# Design review: a nanobody against a Streptomyces cupin domain-containing protein

Target, a cupin domain-containing protein from Streptomyces: MPYLAQPDQQQTLEWLHGGLFTILLDSQATEGQLTIGRFDVPKDEAPPFHMHTREDEVFLLLKGEALVWVGDERHELSEGGIVYLPRNLPHSYRITSERADLLLMTTPGGIEEMFRHAGRDITTPRPEGFEITKERLTEAAALRGNVLLGPPR

Starting nanobody (VHH): QVQLVESGGGLVQAGGSLRLSCAASGRTVDIFPMGWFRQAPGKEREFVAAIIWYNDSTYYADSVKGRFTISRDNAKNTVYLQMNSLKPEDTAVYYCAALWWNPQEEPSVDDVKYWGQGTQVTVSS

Predicted structure:
Amino acid sequence: MPYLAQPDQQQTLEWLHGGLFTILLDSQATEGQLTIGRFDVPKDEAPPFHMHTREDEVFLLLKGEALVWVGDERHELSEGGIVYLPRNLPHSYRITSERADLLLMTTPGGIEEMFRHAGRDITTPRPEGFEITKERLTEAAALRGNVLLGPPR
Amino acid sequence: QVQLVESGGGLVQAGGSLRLSCAASGRTVDIFPMGWFRQAPGKEREFVAAIIWYNDSTYYADSVKGRFTISRDNAKNTVYLQMNSLKPEDTAVYYCAALWWNPQEEPSVDDVKYWGQGTQVTVSS
């Protein structure tokens, strides 16, 4: 079935380090084939060193600059750059510009379950002291077979 | 670059204990999972134990469960293998490894990115 969502129909979640993750294309809409989301994230935003066991992942950097680690290799990702991260290959990144705007695409879909579990819908009241703890992130990652291997770089 | 140096091997009587150490140099080992493999004479190198740094999850081959314990000390950049109730069939060269793998499966040699030089463990009857 076709799917259309204008910005005011999209779900945005508070993520790590004050970043935002917006679900652009829900896997339900694609019968599990694809998920697309968008990060709007600050300098030094960095997830743990991790690996997906169920999906291949693509990052497209729309604005900003980042360092990307793929396995034991470090790369620079510049505006307009794209990186393909197949499953079972660990990676991490760190935002080096003041802010960054990245598309996240995965096939198959479903990774948004992790973001919904750990993140906070920005339309709801923010709990005092809200934080995505290591424990909360680990629990959320497990829902999708995402393996947290090491600390942020 | 990661360099791994094993120590603590030797000759021990059956039923005895040894503690192997693996010192990492050149960078911290808290990024990569670490593990131990072993190779007995005439056999292929096989998985023994592994630890994921992020949450201290530990994994063991069935043949060593309950007898061996893997642990780490981040301050010393060192990974340990405590081997208790040793048997003659534990005789092997033990290799420290830096690796990553899908934890729903047992690690294999193909998952290893860096190997140590190995340390000999000999268990006599």

Residues are numbered sequentially along each chain, without an antibody numbering scheme. Every structure and binding outcome described here comes from computation, and none from measurement.

The site takes in the target's strand from Val147 to Pro151, Phe49 on another strand, the helical Lys134 and several loop residues, including the terminal Arg153.

In the starting model, the binder's CDR1 places Ile31 against target Phe49 and Arg153, Phe32 against target Phe49 and Asp72, and Pro33 against target Leu149. From CDR2, Ile52 also meets target Leu149, while Tyr54 lies along target Pro48, Lys134 and Leu148 through Pro151. From CDR3, Trp100 rests on target Gly71 and Pro90, Asn102 on target Thr53, and Pro103 on target Val147, and Tyr114 hydrogen bonds to target Asp72.

Each round makes one mutation in the current lead, which at first is the starting nanobody.

## Round 1: p.Tyr114Pro

Once p.Tyr114Pro is introduced, the predicted interaction between binder and target weakens sharply. The CDR3 tyrosine hydrogen bonds to target Asp72, whereas proline keeps no lasting contact with the target. Losing that bond is one likely cost. Proline also restricts the backbone and may distort the base of the loop, and this round cannot separate the two effects. Tyr114 stays.

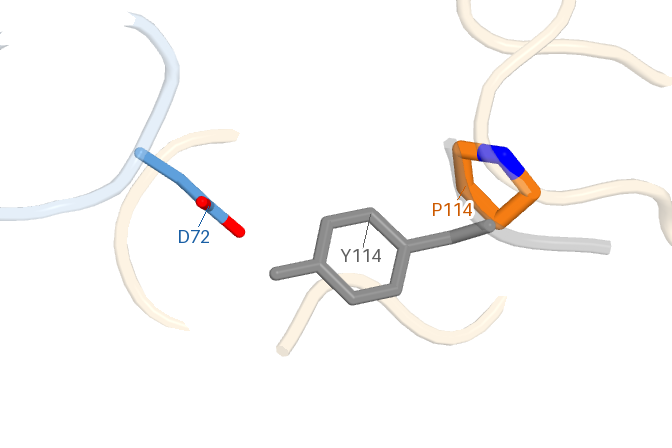
The p.Tyr114Pro site with target Asp72, showing the old side chain in gray, the new one in orange and the target in blue. Dashes in these pictures mark polar contacts in a single prediction; the description keeps to bonds found in a majority of the models.

## Round 2: p.Trp100Gly

What p.Trp100Gly does to predicted binding is weaken it severely. The CDR3 tryptophan lies against target Gly71 and Pro90, and with glycine in its place the complex cannot be modelled reliably. A broad indole suits the shallow surface that glycine and proline present, so removing it probably takes away important packing and may also loosen the loop. The mutation is dropped.

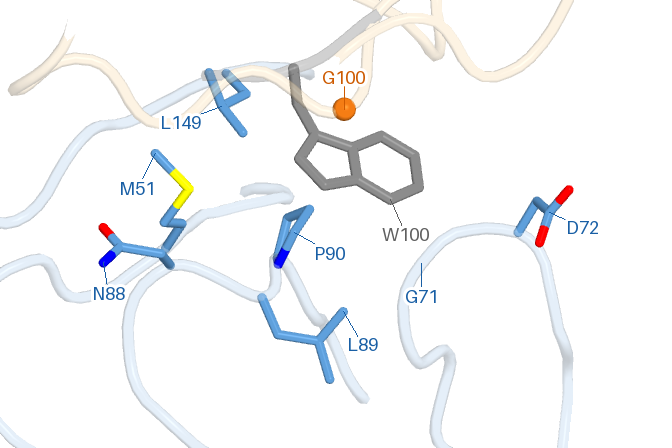
The p.Trp100Gly variant laid onto the earlier design's pose, with target residues including Gly71, Asp72 and Pro90.

## Round 3: p.Asn55Leu

If p.Asn55Leu is engineered into the binder, the target is expected to find it an essentially unchanged partner. The CDR2 asparagine only grazes target Lys134. Leucine settles against target Thr138 on the helix, and binder Trp100 picks up target Met51. A nonpolar side chain evidently fits here, but the added contacts bring no clear benefit, and the current lead stands.

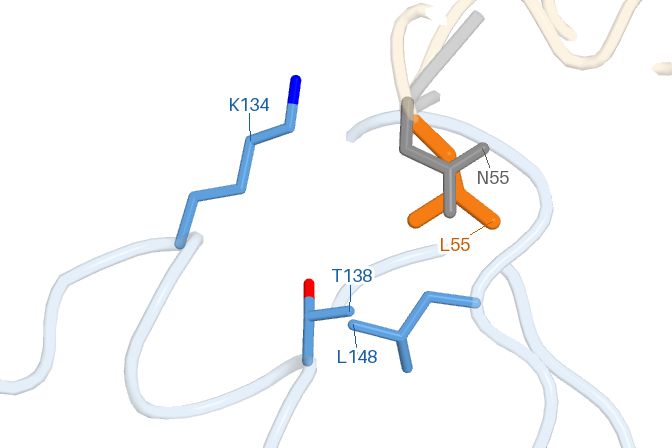
Close-up of p.Asn55Leu with target Lys134, Thr138 and Leu148.

## Round 4: p.Pro33Trp

Predicted binding after p.Pro33Trp is worse than that of the current lead. Proline in CDR1 touches target Leu149, and tryptophan extends to target Val147 as well.

The rest of the loop changes partners. Binder Ile31 loses target Phe49 and Arg153, and binder Phe32 trades target Asp72 for Pro90. Target Arg153 instead forms a hydrogen bond with the backbone of binder Val29 and a salt bridge with binder Asp30. The bulky ring seems to push CDR1 out of a better arrangement, so Pro33 is retained.

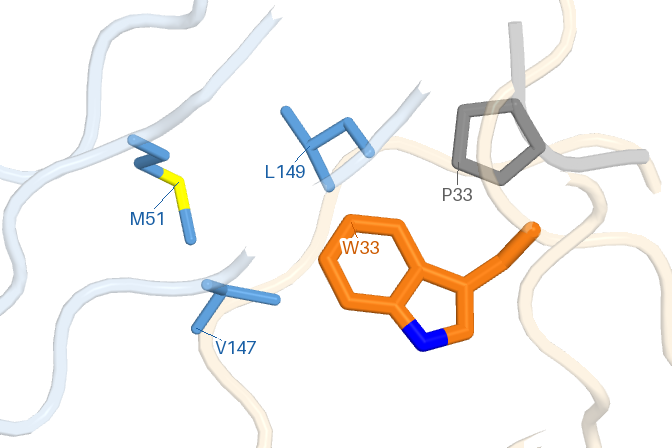
Close-up of p.Pro33Trp with target Met51, Val147 and Leu149.

## Round 5: p.Arg27Ser

Carrying p.Arg27Ser, the binder forms a modelled interaction that roughly matches that of the current lead. The CDR1 arginine only brushes target Arg153, and serine makes no consistent contact. Removing a positive charge near another might seem helpful, but this position is probably too peripheral for it to matter. The mutation is not carried forward.

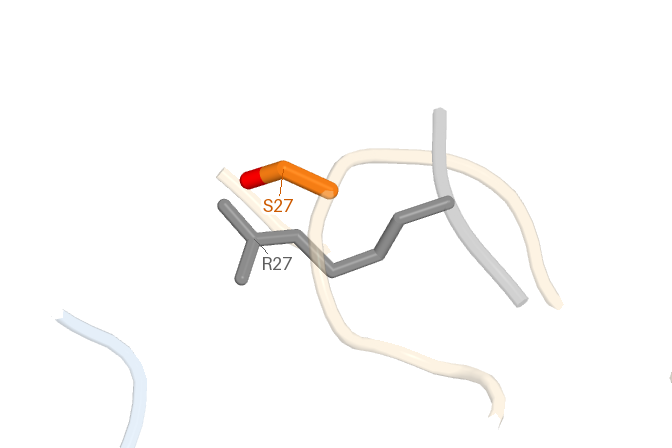
The p.Arg27Ser site, with the old binder laid onto the new pose and no target residue near enough to draw.

## Round 6: p.Pro103Trp

Once p.Pro103Trp is introduced, predicted binding falls steeply. The CDR3 proline sits against target Val147, a compact nonpolar pairing, and the tryptophan variant yields no trustworthy binding geometry. The indole may be too large for the space, or the loop may depend on proline's rigidity. Pro103 stays.

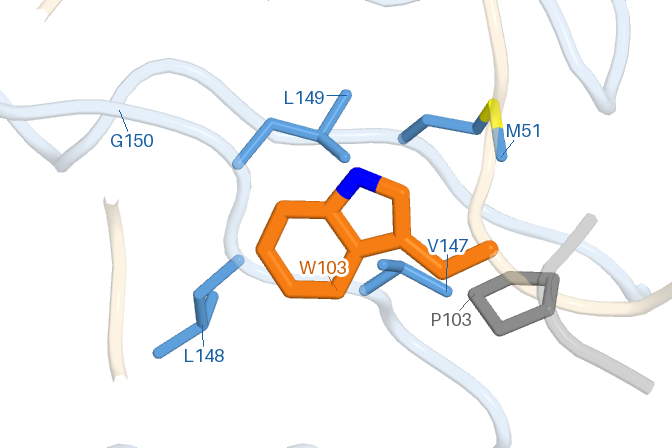
The p.Pro103Trp variant laid onto the earlier design's pose, with target Met51 and Val147 through Gly150.

## Round 7: p.Asn55Val

What p.Asn55Val does to predicted binding is strengthen it. The asparagine's faint contact with target Lys134 gives way to light contacts with target Thr138 and Leu148. These hardly explain the gain, since leucine meets Thr138 more firmly without helping. Valine's shorter, beta-branched shape may suit the CDR2 turn or the space beside it. This variant becomes the current lead.

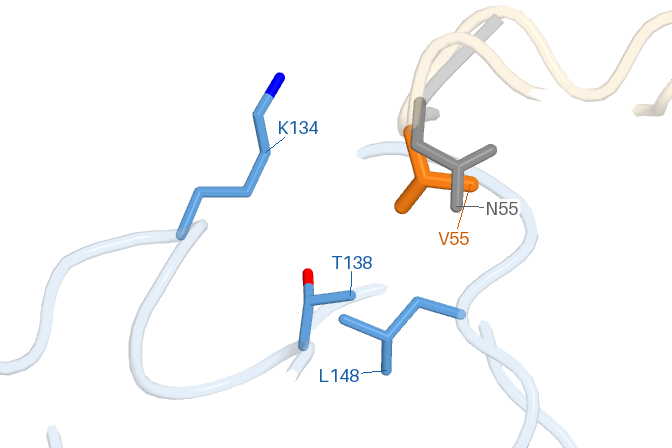
Close-up of p.Asn55Val with target Lys134, Thr138 and Leu148.

## Round 8: p.Tyr54Leu

If p.Tyr54Leu is engineered into the current lead, the target is predicted to find it a far looser partner. The CDR2 tyrosine contacts target Pro48, Lys134, Leu148, Leu149, Gly150 and Pro151, and its backbone hydrogen bonds to target Lys134. With leucine, the model finds no dependable placement for the binder. Hydrophobicity alone appears insufficient, perhaps because a branched chain cannot lie along the strand as a flat ring does. Tyr54 is kept.

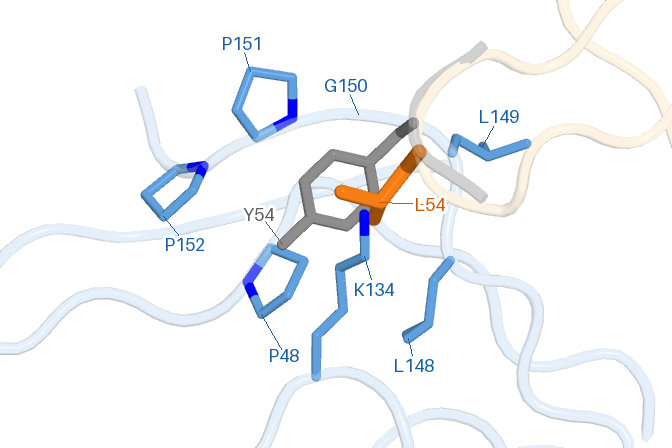
Close-up of p.Tyr54Leu with target Pro48, Lys134 and Leu148 through Pro152.

## Round 9: p.Ile31Gln

Computed binding after p.Ile31Gln is better than that of the current lead. Glutamine keeps the isoleucine's partners, target Phe49 and Arg153. Nearby, binder Asp30 gains target Pro151 and binder Val55 closes in on target Thr138, while binder Phe32 loses target Asp72.

Glutamine can lay its methylenes against an aromatic ring while offering a polar tip, which plausibly suits a spot beside an arginine. The gain may also come from the neighbouring adjustments. The mutation joins p.Asn55Val in the current lead.

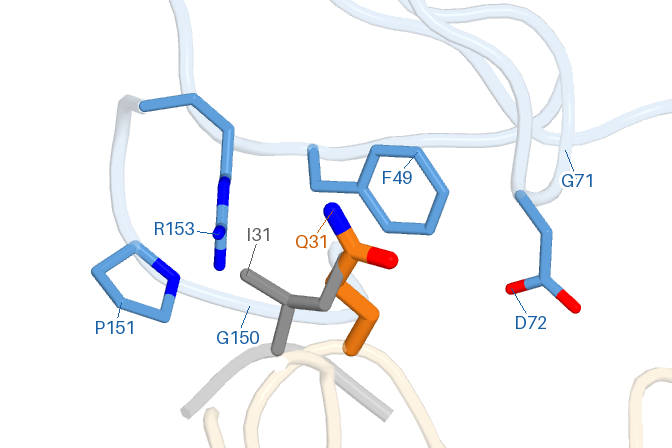
Close-up of p.Ile31Gln with target residues including Phe49, Pro151 and Arg153.

## Round 10: p.Tyr54Phe

Carrying p.Tyr54Phe, the binder forms a predicted interaction about as strong as that of the current lead. Phenylalanine reproduces the tyrosine's contacts with target Pro48, Lys134 and Leu148 through Pro151, including the backbone hydrogen bond to Lys134. This suggests that the ring does the work and the hydroxyl is dispensable. With nothing gained, tyrosine stays.

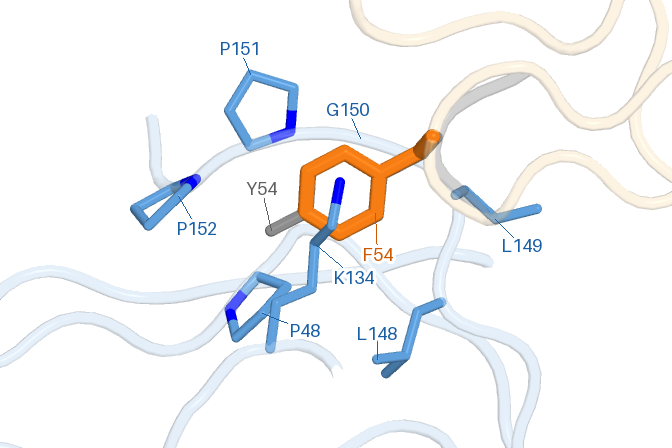
Close-up of p.Tyr54Phe with target Pro48, Lys134 and Leu148 through Pro152.

## Round 11: p.Trp100Gln

Once p.Trp100Gln is introduced, the modelled interaction weakens. In the current lead, the tryptophan spans target Phe49, Gly71, Asp72 and Pro90, and glutamine reaches only Pro90. Taken with the heavier predicted loss for glycine on the starting design, this suggests that the position depends on how much surface the side chain covers. Trp100 is retained.

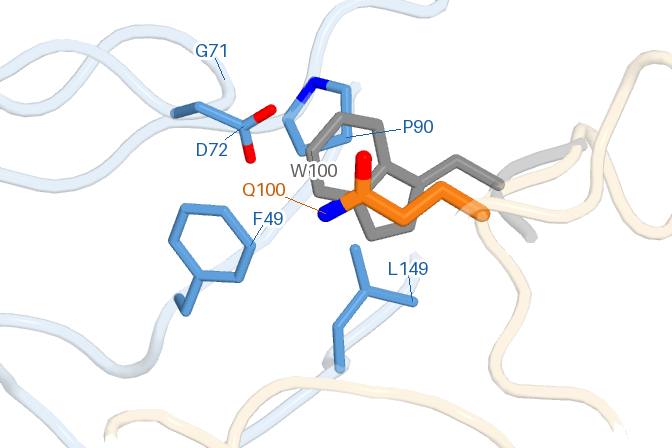
Close-up of p.Trp100Gln with target Phe49, Gly71, Asp72, Pro90 and Leu149.

## Round 12: p.Tyr54Glu

What p.Tyr54Glu does to predicted binding is weaken it greatly. Glutamate keeps the backbone hydrogen bond to target Lys134 and still touches that residue and Leu148 through Gly150, but it loses target Pro48 and Pro151.

Elsewhere, binder Asp30 leaves target Pro151, and binder Gln31 gives up its packing against target Phe49 and Arg153. New hydrogen bonds link the backbone of binder Gln31 to target Arg153 and binder Arg27 to the backbone of target Asp72, and binder Trp53 meets target Gly150. None of this compensates. Despite the nearby lysine, a carboxylate seems a poor replacement for a ring on this largely nonpolar surface, and the mutation is dropped.

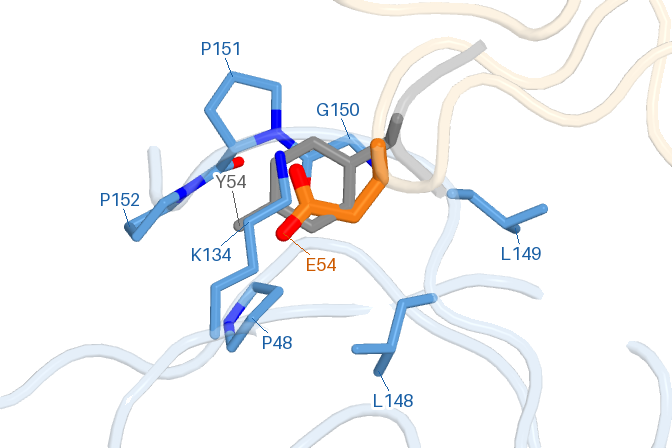
Close-up of p.Tyr54Glu with target Pro48, Lys134 and Leu148 through Pro152.

## Round 13: p.Tyr54Asp

If p.Tyr54Asp is engineered into the binder, the target is expected to find it a much looser partner. The tyrosine's contacts along the target strand give way to a complex too uncertain to interpret. Aspartate has glutamate's charge with less reach, and probably leaves still more of the ring's footprint uncovered. The current lead is unchanged.

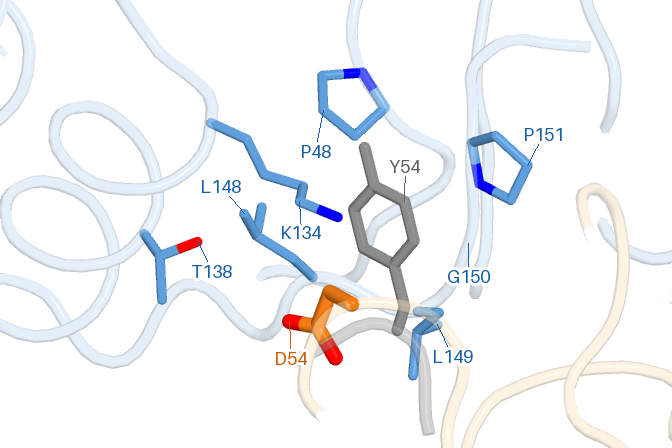
Close-up of p.Tyr54Asp with target Pro48, Lys134, Thr138 and Leu148 through Pro151.

## Round 14: p.Tyr54Ile

Predicted binding after p.Tyr54Ile is far worse than that of the current lead. Where tyrosine bridges target Pro48, Lys134 and the strand, isoleucine gives no credible docked arrangement. It echoes leucine and supports the inference that this position needs an aromatic shape as well as nonpolar character. Tyrosine stays.

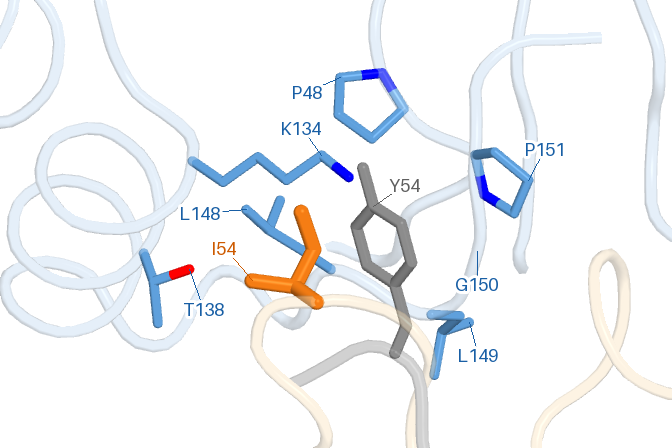
Close-up of p.Tyr54Ile with target Pro48, Lys134, Thr138 and Leu148 through Pro151.

## Round 15: p.Thr28Asp

Carrying p.Thr28Asp, the binder forms a predicted interaction stronger than that of the current lead. The CDR1 threonine has no persistent target contact, whereas aspartate forms a salt bridge with target Arg153. The gain most likely comes from this charge pair, added at the rim without sacrificing an existing contact. The mutation joins p.Ile31Gln/p.Asn55Val in the current lead.

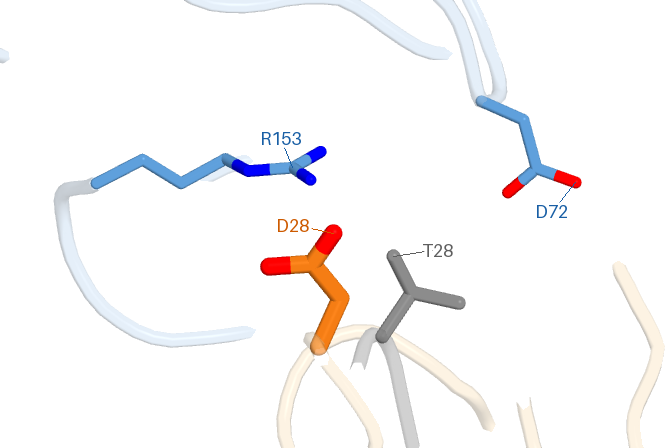
Close-up of p.Thr28Asp with target Asp72 and Arg153.

## Round 16: p.Tyr54Arg

Once p.Tyr54Arg is introduced, the computed interaction weakens drastically. The tyrosine's contacts with target Pro48, Lys134 and Leu148 through Pro151 have no reliable counterpart, because the binder's placement becomes uncertain. Arginine has a planar tip, but it is flexible and would bring positive charge close to target Lys134. As with the other nonaromatic substitutions, the missing ring is the simplest explanation. The mutation is dropped.

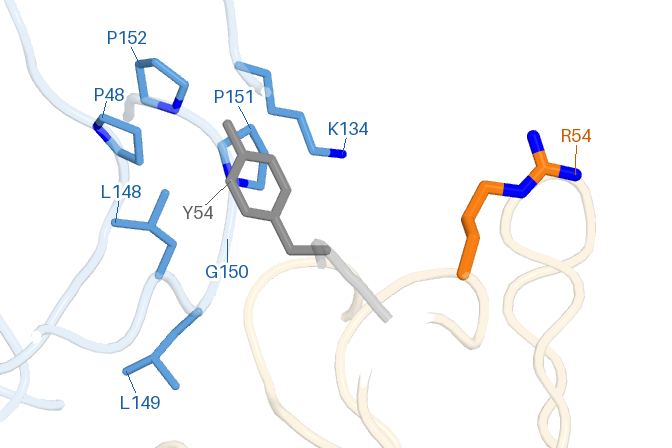
The p.Tyr54Arg variant laid onto the earlier design's pose, with target Pro48, Lys134 and Leu148 through Pro152.

## The final design: p.Thr28Asp/p.Ile31Gln/p.Asn55Val

The best design overall has the sequence: QVQLVESGGGLVQAGGSLRLSCAASGRDVDQFPMGWFRQAPGKEREFVAAIIWYVDSTYYADSVKGRFTISRDNAKNTVYLQMNSLKPEDTAVYYCAALWWNPQEEPSVDDVKYWGQGTQVTVSS

It is predicted to bind far better than the starting nanobody, and its interface is modelled with confidence. Binder Asp28 pairs with target Arg153, and binder Val55 rests against target Thr138 and Leu148. In this model, binder Gln31 also hydrogen bonds to the backbone of target Pro151, a residue that binder Asp30 and Trp53 both touch. Binder Asn102 contacts target Thr53 and hydrogen bonds to target Asn88.

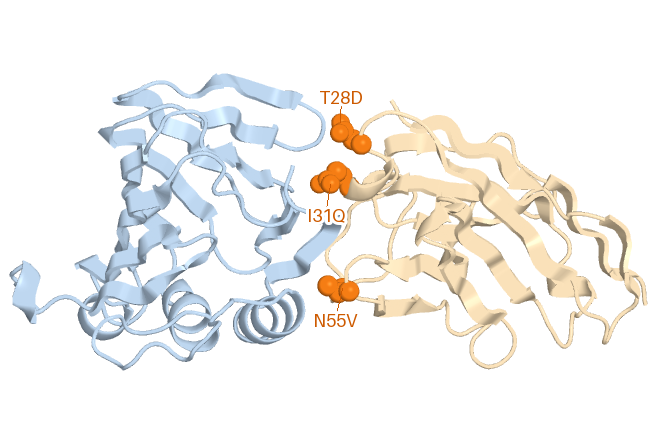
The whole final complex, with the target in pale blue, the binder in pale orange and the side chains that differ from the start as orange spheres.

## What this target wants from a binder

The predictions favor an interface carried by two aromatic residues. Binder position 54 needs tyrosine or phenylalanine, lying along target Pro48, Lys134 and Leu148 through Pro151. Binder position 100 does best with tryptophan, covering target Phe49, Gly71, Asp72 and Pro90. The models also favor keeping the compact prolines at binder positions 33 and 103, against target Leu149 and Val147, and binder Tyr114, the starting partner of target Asp72.

The predicted gains come from around this core: aspartate at binder position 28 to pair with target Arg153, glutamine at 31 beside target Phe49 and Arg153, and valine at 55 near target Thr138 and Leu148. Serine at binder position 27 and leucine at 55 make little difference.

The predictions argue against aliphatic or charged side chains at binder position 54, smaller ones at 100, tryptophan at 33 or 103, and proline at 114. They also caution against judging a mutation by its new contacts alone, since those can come at the expense of better ones nearby.